The starting design is a nanobody (VHH) modelled against a RelE-family toxin from a Capnocytophaga toxin-antitoxin system. All structures and binding effects described here come from computation, and none has been measured in a laboratory.

Starting design: DVQLVESGGGLVQAGGSLRLSCAASGFTISNSFLYWGRQAPGKGREWVSGILVYMDYIAYASSVKGRFTISRDNAKNTLYLQMNNLKPEDTALYYCVKPKISGLFGGPGDDDYDYWGQGTQVTVSS

Target: MVIRWSFEAKKDYHNSLDYWEEHNGSFEYSSKIIKAVEELELELSNTPLYLGRYSRELQMYVRDILKGRFLIYFTVNEAEDLIEIHYFRGVKQQSIE

Folding the sequences together gives this model.
Amino acid sequence: MVIRWSFEAKKDYHNSLDYWEEHNGSFEYSSKIIKAVEELELELSNTPLYLGRYSRELQMYVRDILKGRFLIYFTVNEAEDLIEIHYFRGVKQQSIE
Amino acid sequence: DVQLVESGGGLVQAGGSLRLSCAASGFTISNSFLYWGRQAPGKGREWVSGILVYMDYIAYASSVKGRFTISRDNAKNTLYLQMNNLKPEDTALYYCVKPKISGLFGGPGDDDYDYWGQGTQVTVSS
């Protein structure tokens, strides 16, 4: 499976990395976010049996990283062998569901 | 085998410029998060600048913003740090780091899996 990030998801991901670097005065936590995202991308690319919970309202799958601190919303296009990540959210952000 | 080899350090007068290189082997930098760190004599390690290549994300420590530029050459598998307007407080051993992906292949103590270069010395005289 190939993974593609929407413009909005990439922007929110970058903003989260910047926020935590500035807030902490170090990149340590932002590096943990990056590692967790890369691990999830690797798992999804290997076509797991369980994708995540399904949001009927958004018609998307949802996975969390870092023990629920961030949520990743995505769709699967099996015909194109494509996973598209539409949203990246911190848990304290207002739900989009 | 993953290897990181830094070069381009040296002695420079304050206000001068240097360009550091980090030649990578054993992995493709276009798929990796990489960063520059530095360590001044008698001080702890300080994060300087990082790049998440496939997401076009770049970050700088506040102490170097506007003076340092991180970049890469994917064909040469090499990371760069252009350092301008150097100050005596920039004197340090500079090194590049590739954090290792944990999860299925790693466990507790992620720092034990990070790859580090040997470093290149930068000395800025006043």

Residues are numbered sequentially along each chain, not by an antibody scheme. The binder sits on a mostly helical face of the toxin. Its Phe33 (CDR1), Trp47 (framework) and Leu52 (CDR2) cover a hydrophobic patch formed by target Tyr13, Phe27 and Ile34. In CDR2, Met55 and Tyr57 lie along the helix carrying target His14, while Tyr54 reaches target Glu41. CDR3 meets the target from Lys35 to Leu42, a stretch rich in glutamate. Each mutant is made from, and compared with, the current lead, which is initially this design.

## Mutant 1: positions 33, 52, 53 and 100

The binder receives leucine in place of Phe33, tyrosine in place of Leu52, isoleucine in place of Val53 and proline in place of Lys100. Phe33 rests on target Phe27 and Ile34, and Leu52 on target Tyr13 and Ile34. Val53 has no lasting contact, and Lys100 grazes target Lys35.

Predicted binding is far weaker. No reliable pose emerges, so contacts cannot tell us which substitution is responsible.

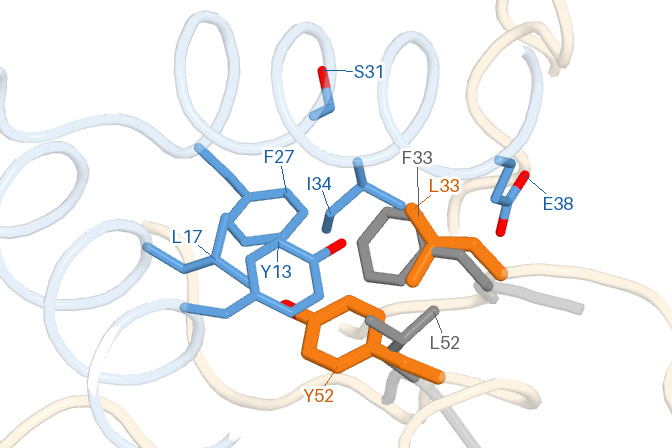
Tyrosine in place of Leu52 and leucine in place of Phe33, with old side chains gray, new ones orange and target residues, including Tyr13, Phe27 and Ile34, blue. These views use one predicted model apiece and draw its polar contacts as dashes; some don't hold up in repeat predictions, and the text doesn't count them.

## Mutant 2: positions 33, 57, 99 and 110

This mutant has tryptophan in place of Phe33, aspartate in place of Tyr57, and isoleucine in place of both Pro99 and Asp110. Phe33 covers the hydrophobic patch, while Tyr57 lies against target His14, Leu17, Asp18 and Phe27 and hydrogen-bonds to Asp18. Pro99 brushes target Lys35, and Asp110 has no steady partner.

It ranks far worse and cannot be placed with confidence. One suspect is Asp57, which removes an aromatic ring and would bring a negative charge near target Asp18.

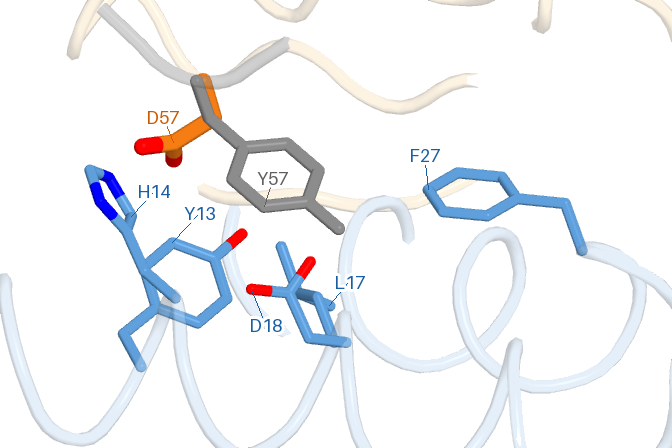
Aspartate in place of Tyr57, overlaid on the earlier pose near target His14, Leu17, Asp18 and Phe27.

## Mutant 3: positions 52, 56, 99 and 102

Here the binder carries glutamate in place of Leu52, serine in place of Asp56, and valine in place of both Pro99 and Ser102. Leu52 sits on the hydrophobic patch, Asp56 and Pro99 skim target His14 and Lys35 respectively, and Ser102 hydrogen-bonds to target Glu39 through backbone and side chain.

The predicted effect is strongly negative, and the pose is uncertain. Burying a charge at position 52 could be costly, as could losing the serine hydroxyl.

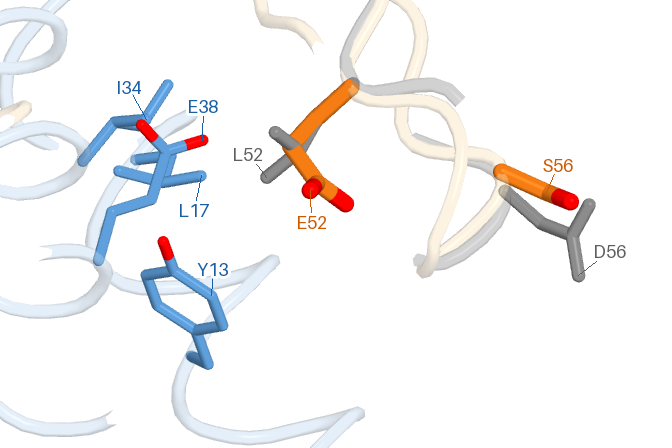
Glutamate in place of Leu52 and serine in place of Asp56, overlaid on the earlier pose with target Tyr13, Leu17, Ile34 and Glu38.

## Mutant 4: position 52

The only substitution is phenylalanine in place of Leu52, which contacts target Tyr13 and Ile34.

The result is a far poorer predicted binder, with no dependable pose. Both residues are hydrophobic, so shape probably matters: a rigid ring may not fit where leucine does. The same could apply to the tyrosine in mutant 1.

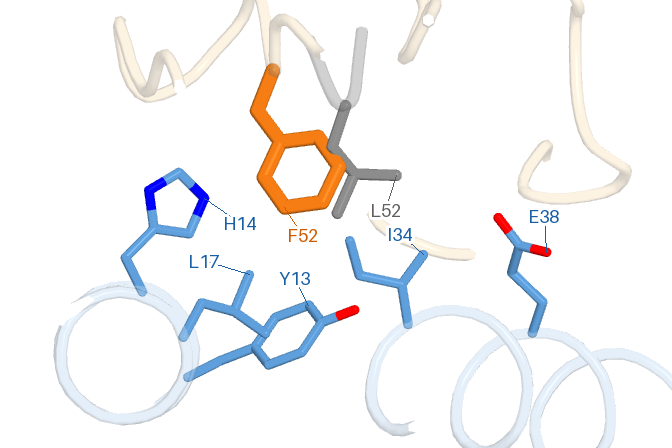
Phenylalanine in place of Leu52, among target Tyr13, Leu17 and Ile34.

## Mutant 5: position 33

Glycine goes in place of Phe33, whose ring meets target Phe27 and Ile34.

Predicted binding is weaker, and the binder's placement is unclear. With no side chain, glycine probably leaves part of the patch uncovered and may also loosen CDR1.

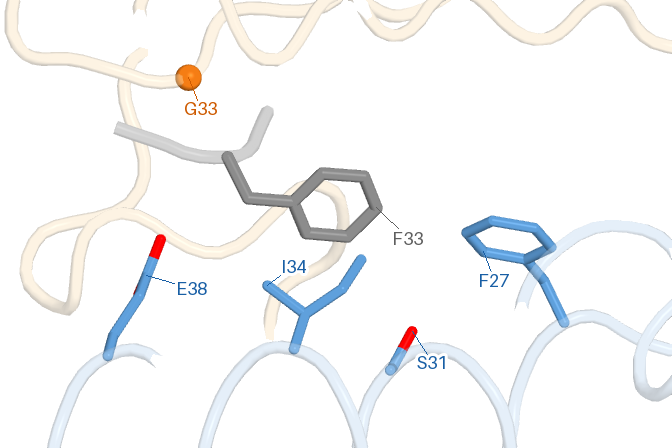
Glycine in place of Phe33, facing target Phe27, Ser31 and Ile34.

## Mutant 6: positions 52, 57, 101 and 103

The substitutions are isoleucine in place of Leu52, aspartate in place of Tyr57, threonine in place of Ile101 and arginine in place of Gly103. Leu52 touches target Tyr13 and Ile34, and Tyr57 the surface around target Asp18. Ile101 leans on target Glu38 and Glu39, while Gly103 just reaches Glu39.

This combination ranks far worse and gives no trustworthy pose. It shares Asp57 with mutant 2, which adds to the suspicion without isolating a cause.

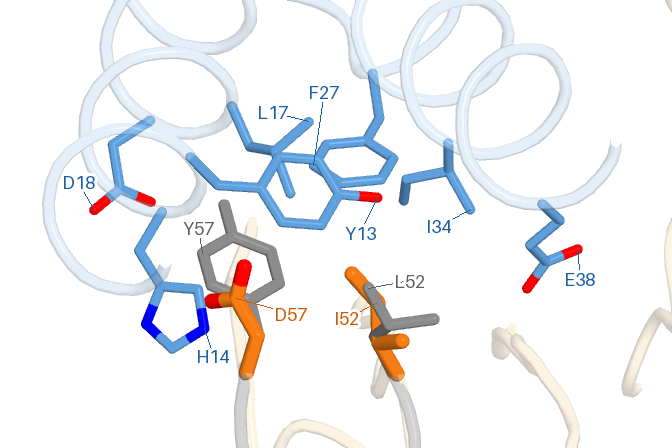
Aspartate in place of Tyr57 and isoleucine in place of Leu52, overlaid on the earlier pose near target Tyr13, Asp18, Phe27 and Ile34.

## Mutant 7: position 55

Tyrosine stands in place of Met55, which nestles against target Trp5, Lys10 and Tyr13 while its backbone hydrogen-bonds to target His14.

The predicted effect is large and negative, leaving no reliable contacts to inspect. Flexible methionine may follow this surface in a way that a broad ring cannot.

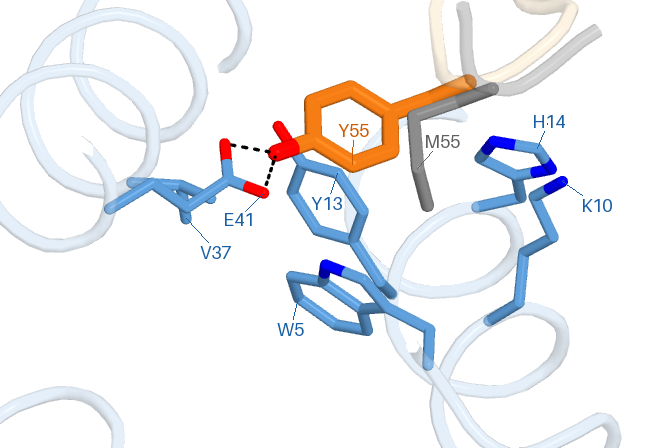
Tyrosine in place of Met55, beside target Trp5, Lys10, Tyr13 and His14.

## Mutant 8: positions 31 and 56

This mutant puts lysine in place of Asn31 and glycine in place of Asp56. The old residues only brush target Glu38 and His14, respectively.

Predicted binding is essentially unchanged, and the starting design remains the current lead. The new residues make the same glancing contacts, suggesting that both positions are peripheral. The lysine forms no salt bridge despite the nearby glutamate.

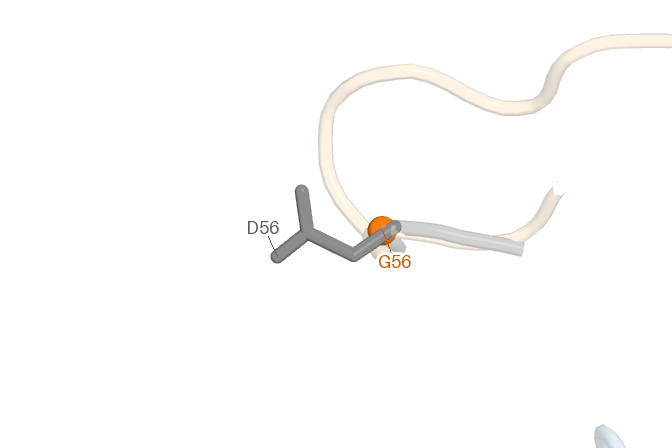
Glycine in place of Asp56, with no target residue near enough to draw.

## Mutant 9: positions 33, 54, 99 and 102

The binder takes leucine in place of Phe33, arginine in place of Tyr54, valine in place of Pro99 and proline in place of Ser102. Phe33 covers target Phe27 and Ile34, and Pro99 grazes target Lys35. Tyr54 and Ser102 hydrogen-bond to target Glu41 and Glu39, respectively.

This is a better predicted binder, and it becomes the current lead with all four substitutions. The pose shifts. Arg54 forms salt bridges with target Glu38 and Glu41, and Leu33 contacts target Phe27, Ser31 and Ile34. Val99 still only grazes target Lys35, while Pro102 rests on target Glu39 without hydrogen bonds.

Elsewhere, binder Tyr57 gains hydrogen bonds to target Glu21 and the backbone of Asp18, while Leu52 leaves target Tyr13 and Ile101 leaves target Glu39. Charge pairing by Arg54 is an attractive explanation, but no substitution can be credited alone. Leu33 also appears in mutant 1, so a losing combination need not condemn each of its members.

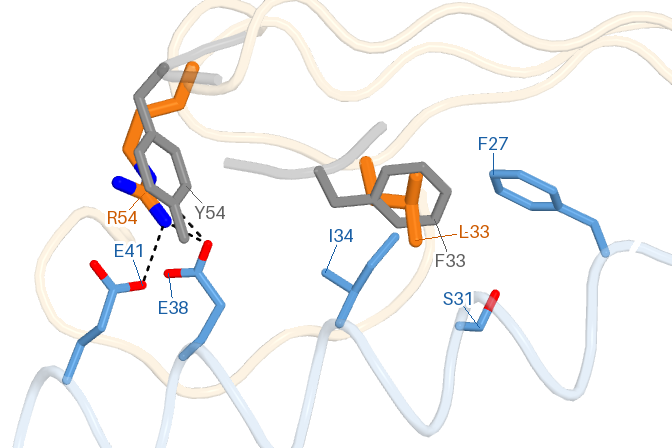
Leucine in place of Phe33 and arginine in place of Tyr54, with target Phe27, Ile34, Glu38 and Glu41.

## Mutant 10: position 99

Glutamine is put in place of Val99, which has only marginal contact with target Lys35.

Predicted binding is much weaker, with no clear pose. So faint a contact does not explain the loss; perhaps a nonpolar residue here supports the shape of CDR3.

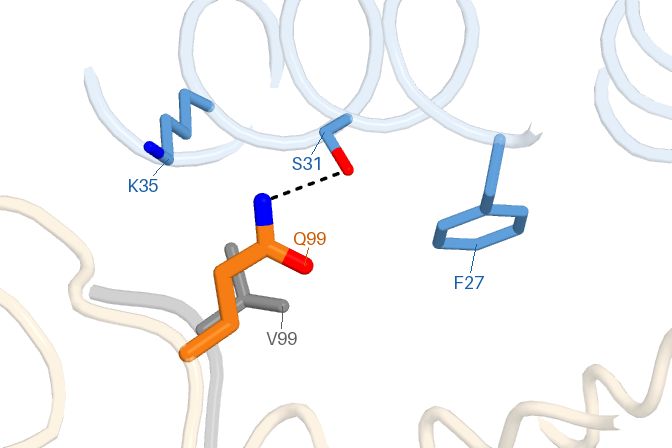
Glutamine in place of Val99, near target Phe27, Ser31 and Lys35.

## Mutant 11: positions 33, 54, 58 and 104

This mutant combines threonine in place of Leu33, glutamine in place of Arg54, serine in place of Ile58 and glutamate in place of Leu104. Leu33 covers the hydrophobic patch, and Arg54 pairs with target Glu38 and Glu41. Ile58 skims target Asp18, and Leu104 rests on target Leu42.

It ranks far worse, and its pose is unresolved. Losing hydrophobic surface and making the binder more negative beside an acidic helix may both contribute.

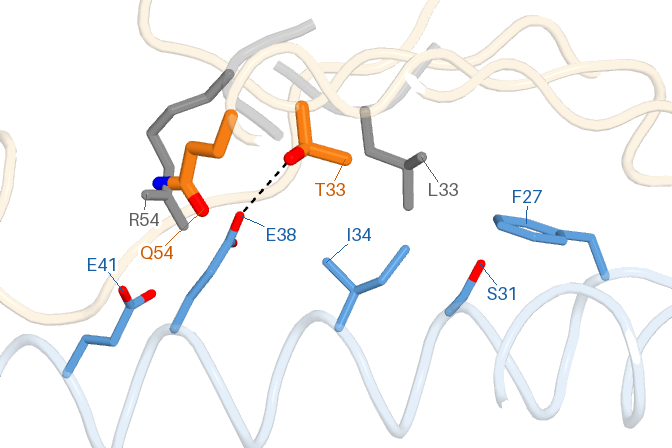
Threonine in place of Leu33 and glutamine in place of Arg54, with target Phe27, Ile34, Glu38 and Glu41.

## Mutant 12: positions 52 and 54

Phenylalanine in place of Leu52 accompanies histidine in place of Arg54. In the current lead, Leu52 touches target Ile34, and Arg54 bridges target Glu38 and Glu41.

The predicted effect is negative, and no firm pose is found. Phenylalanine is already unfavorable alone in mutant 4, and mostly neutral histidine is unlikely to preserve the salt bridges, though their shares cannot be separated.

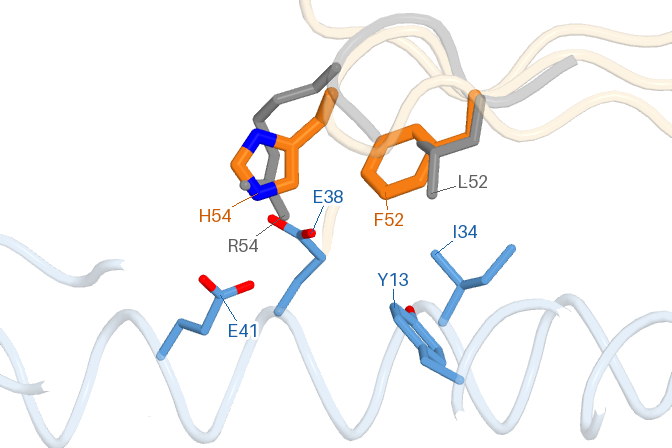
Phenylalanine in place of Leu52 and histidine in place of Arg54, with target Tyr13, Ile34, Glu38 and Glu41.

## Mutant 13: positions 100 and 105

CDR3 receives proline in place of Lys100 and tyrosine in place of Phe105. In the current lead, these residues lightly touch target Lys35 and Glu38, respectively.

Predicted binding is stronger, and both substitutions join the current lead. Their own contacts remain faint, Pro100 with target Lys35 and Tyr105 with target Glu38 and Glu41. Their neighbors change more: Ile101 settles against target Ile34 and Lys35, and Leu104 makes a backbone-to-backbone hydrogen bond with target Glu38. Meanwhile, Met55 loses its bond to target His14, and Pro102 its packing against target Glu39. The pair probably helps by reshaping the loop, which proline could stiffen.

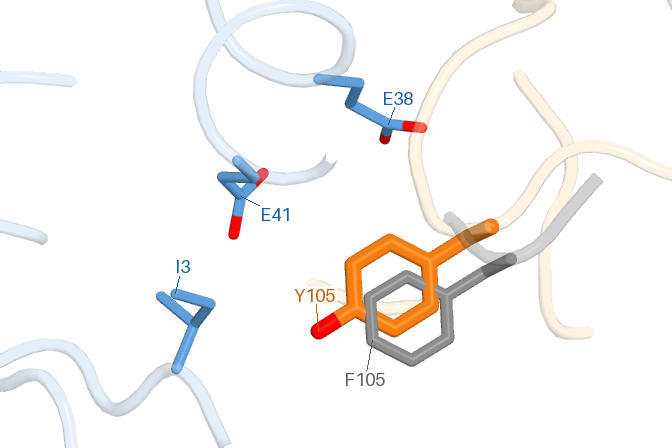
Tyrosine in place of Phe105, near target Ile3, Glu38 and Glu41.

## Mutant 14: positions 55 and 104

The changes are glutamine in place of Met55 and tryptophan in place of Leu104. Met55 lies against target Trp5, Lys10 and Tyr13. Leu104 contacts target Glu41 and Leu42, besides its backbone bond to Glu38.

The mutant is a much poorer predicted binder. Gln55 hydrogen-bonds to target Glu41 and, through its backbone, His14, but lacks methionine's packing. Trp104 finds no steady contact. Binder Tyr57 also loosens its hold on target Asp18, and Ile101 leaves target Ile34. The new hydrogen bonds apparently cannot repay the lost hydrophobic contact.

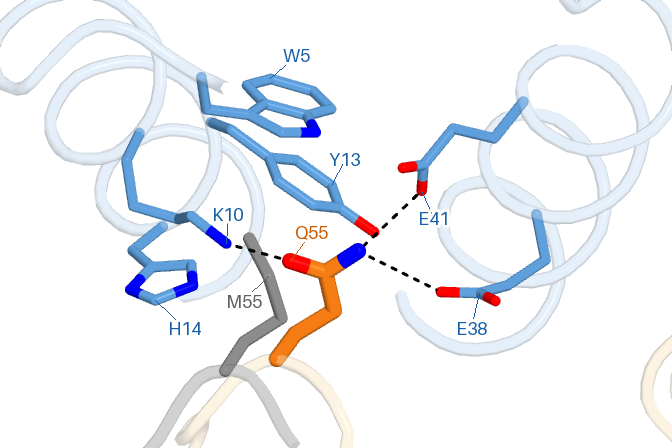
Glutamine in place of Met55, among target Trp5, Lys10, Tyr13, His14 and Glu41.

## Mutant 15: positions 104 and 105

Proline goes in place of Leu104, and phenylalanine in place of Tyr105. Leu104 engages target Glu38, Glu41 and Leu42, whereas Tyr105 only skims the two glutamates.

The pair ranks worse. Pro104 keeps only target Leu42, and Phe105 has no stable contact. Binder Ile101 slips off target Ile34 and Lys35, although Pro102 now meets target Lys35 and Glu39, and Met55 regains its bond to target His14. Proline has no backbone NH to donate, which may explain the missing bond to Glu38, but the substitution at 105 could also matter.

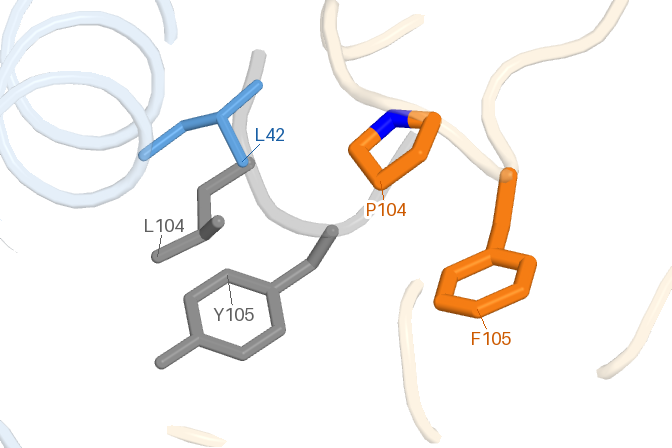
Proline in place of Leu104 and phenylalanine in place of Tyr105 near target Leu42, with the old binder overlaid on the new pose.

## Mutant 16: position 54

Lysine stands in place of Arg54, the salt-bridge partner of target Glu38 and Glu41.

Predicted binding is weaker, even though lysine keeps both bridges. Binder Ile101 loses target Ile34 and Lys35, and Leu104 loses its backbone bond, while Trp47 gains contact with target Glu21 and Met55 bonds to target His14. Charge alone seems insufficient: arginine's broad guanidinium group may hold the glutamates in an arrangement that also suits CDR3.

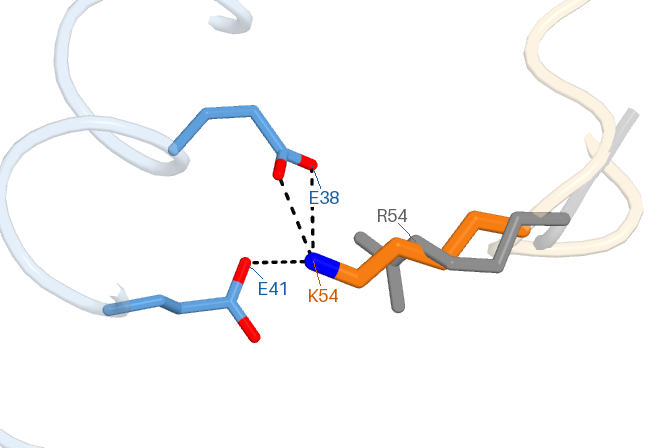
Lysine in place of Arg54, facing target Glu38 and Glu41.

## Mutant 17: position 35

CDR1 receives leucine in place of Tyr35, which only just reaches target Phe27.

The predicted effect is positive, and this mutant becomes the current lead. Leu35 packs against target Phe27. Binder Trp47 trades a hydrogen bond to the backbone of target Gly25 for contact with Glu21, and Met55 recovers its backbone bond to target His14. The smaller, nonpolar side chain probably lets the target's ring seat more snugly.

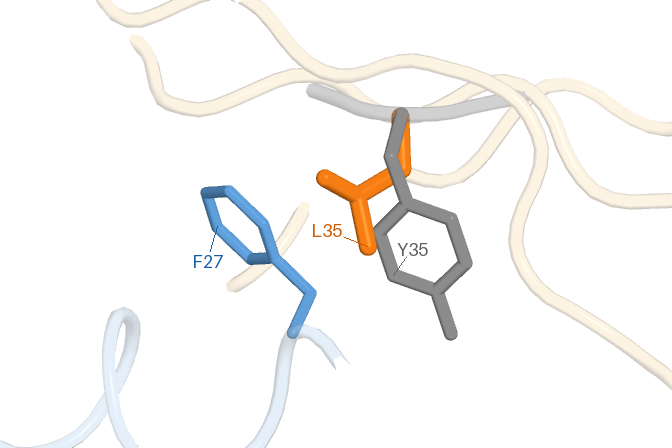
Leucine in place of Tyr35, beside target Phe27.

## Mutant 18: position 57

Asparagine is put in place of Tyr57. The tyrosine spans target His14, Leu17, Asp18, Glu21 and Phe27, hydrogen-bonding to Glu21 and to both the side chain and backbone of Asp18.

This mutant ranks far worse and has no convincing pose. Asparagine can form hydrogen bonds, but probably lacks the reach and surface needed here. That reading also fits both mutants carrying Asp57.

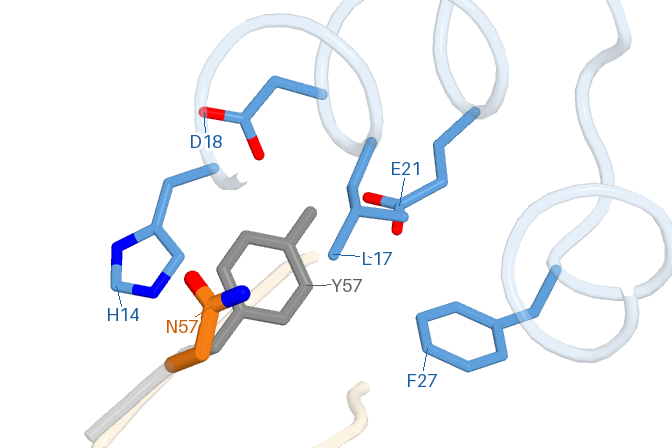
Asparagine in place of Tyr57, overlaid on the earlier pose with target His14, Leu17, Asp18, Glu21 and Phe27.

## Mutant 19: position 99

The binder carries isoleucine in place of Val99, which grazes target Ser31 and Lys35.

The predicted effect is about neutral, so the current lead keeps valine. Ile99 reaches target Phe27 without evident benefit. Set beside glutamine, this suggests that nonpolar character matters more here than exact size, and that mutant 2 probably suffers from its other substitutions.

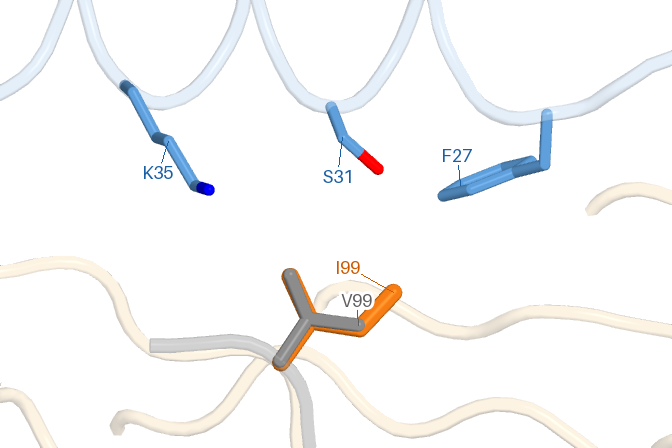
Isoleucine in place of Val99, near target Phe27, Ser31 and Lys35.

## The resulting design and what the predictions favor

The best design overall is mutant 17, a far better predicted binder than the start, with a confidently modelled interface. It carries Leu33, Arg54, Val99 and Pro102 from mutant 9, Pro100 and Tyr105 from mutant 13, and its own Leu35.

Final design: DVQLVESGGGLVQAGGSLRLSCAASGFTISNSLLLWGRQAPGKGREWVSGILVRMDYIAYASSVKGRFTISRDNAKNTLYLQMNNLKPEDTALYYCVKVPIPGLYGGPGDDDYDYWGQGTQVTVSS

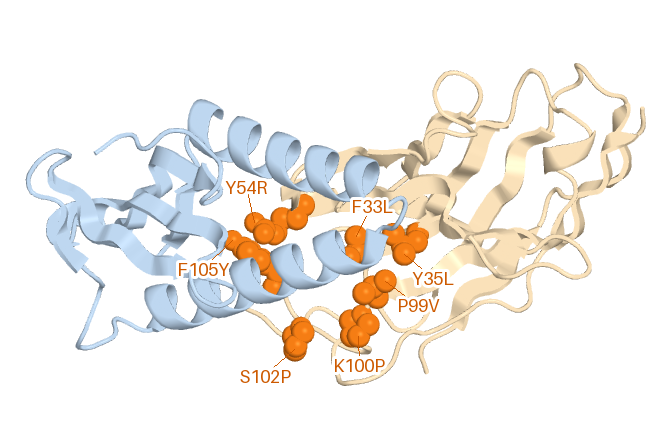
The whole final complex, with the target pale blue, the binder pale orange and side chains that differ from the start as orange spheres.

The predictions favor close-fitting hydrophobic cover over target Phe27 and Ile34, supplied by binder Leu33, Leu35, Trp47 and Leu52. They favor flexible, nonpolar methionine at binder position 55, against target Trp5, Lys10 and Tyr13, and tyrosine at 57, combining broad packing with hydrogen bonds to target Asp18 and Glu21. At 54, arginine suits target Glu38 and Glu41 better than lysine does. In CDR3 they favor valine or isoleucine at 99, and a loop shape that lays Ile101 and Leu104 along the target helix, with a backbone hydrogen bond to target Glu38.

Single substitutions in the binder argue against an aromatic ring at 52 or 55, glycine at 33, a short polar residue at 57 and glutamine at 99. Combined substitutions suggest, less firmly, avoiding negative charge near the target's acidic residues or hydrophobic patch, and keeping leucine at 104.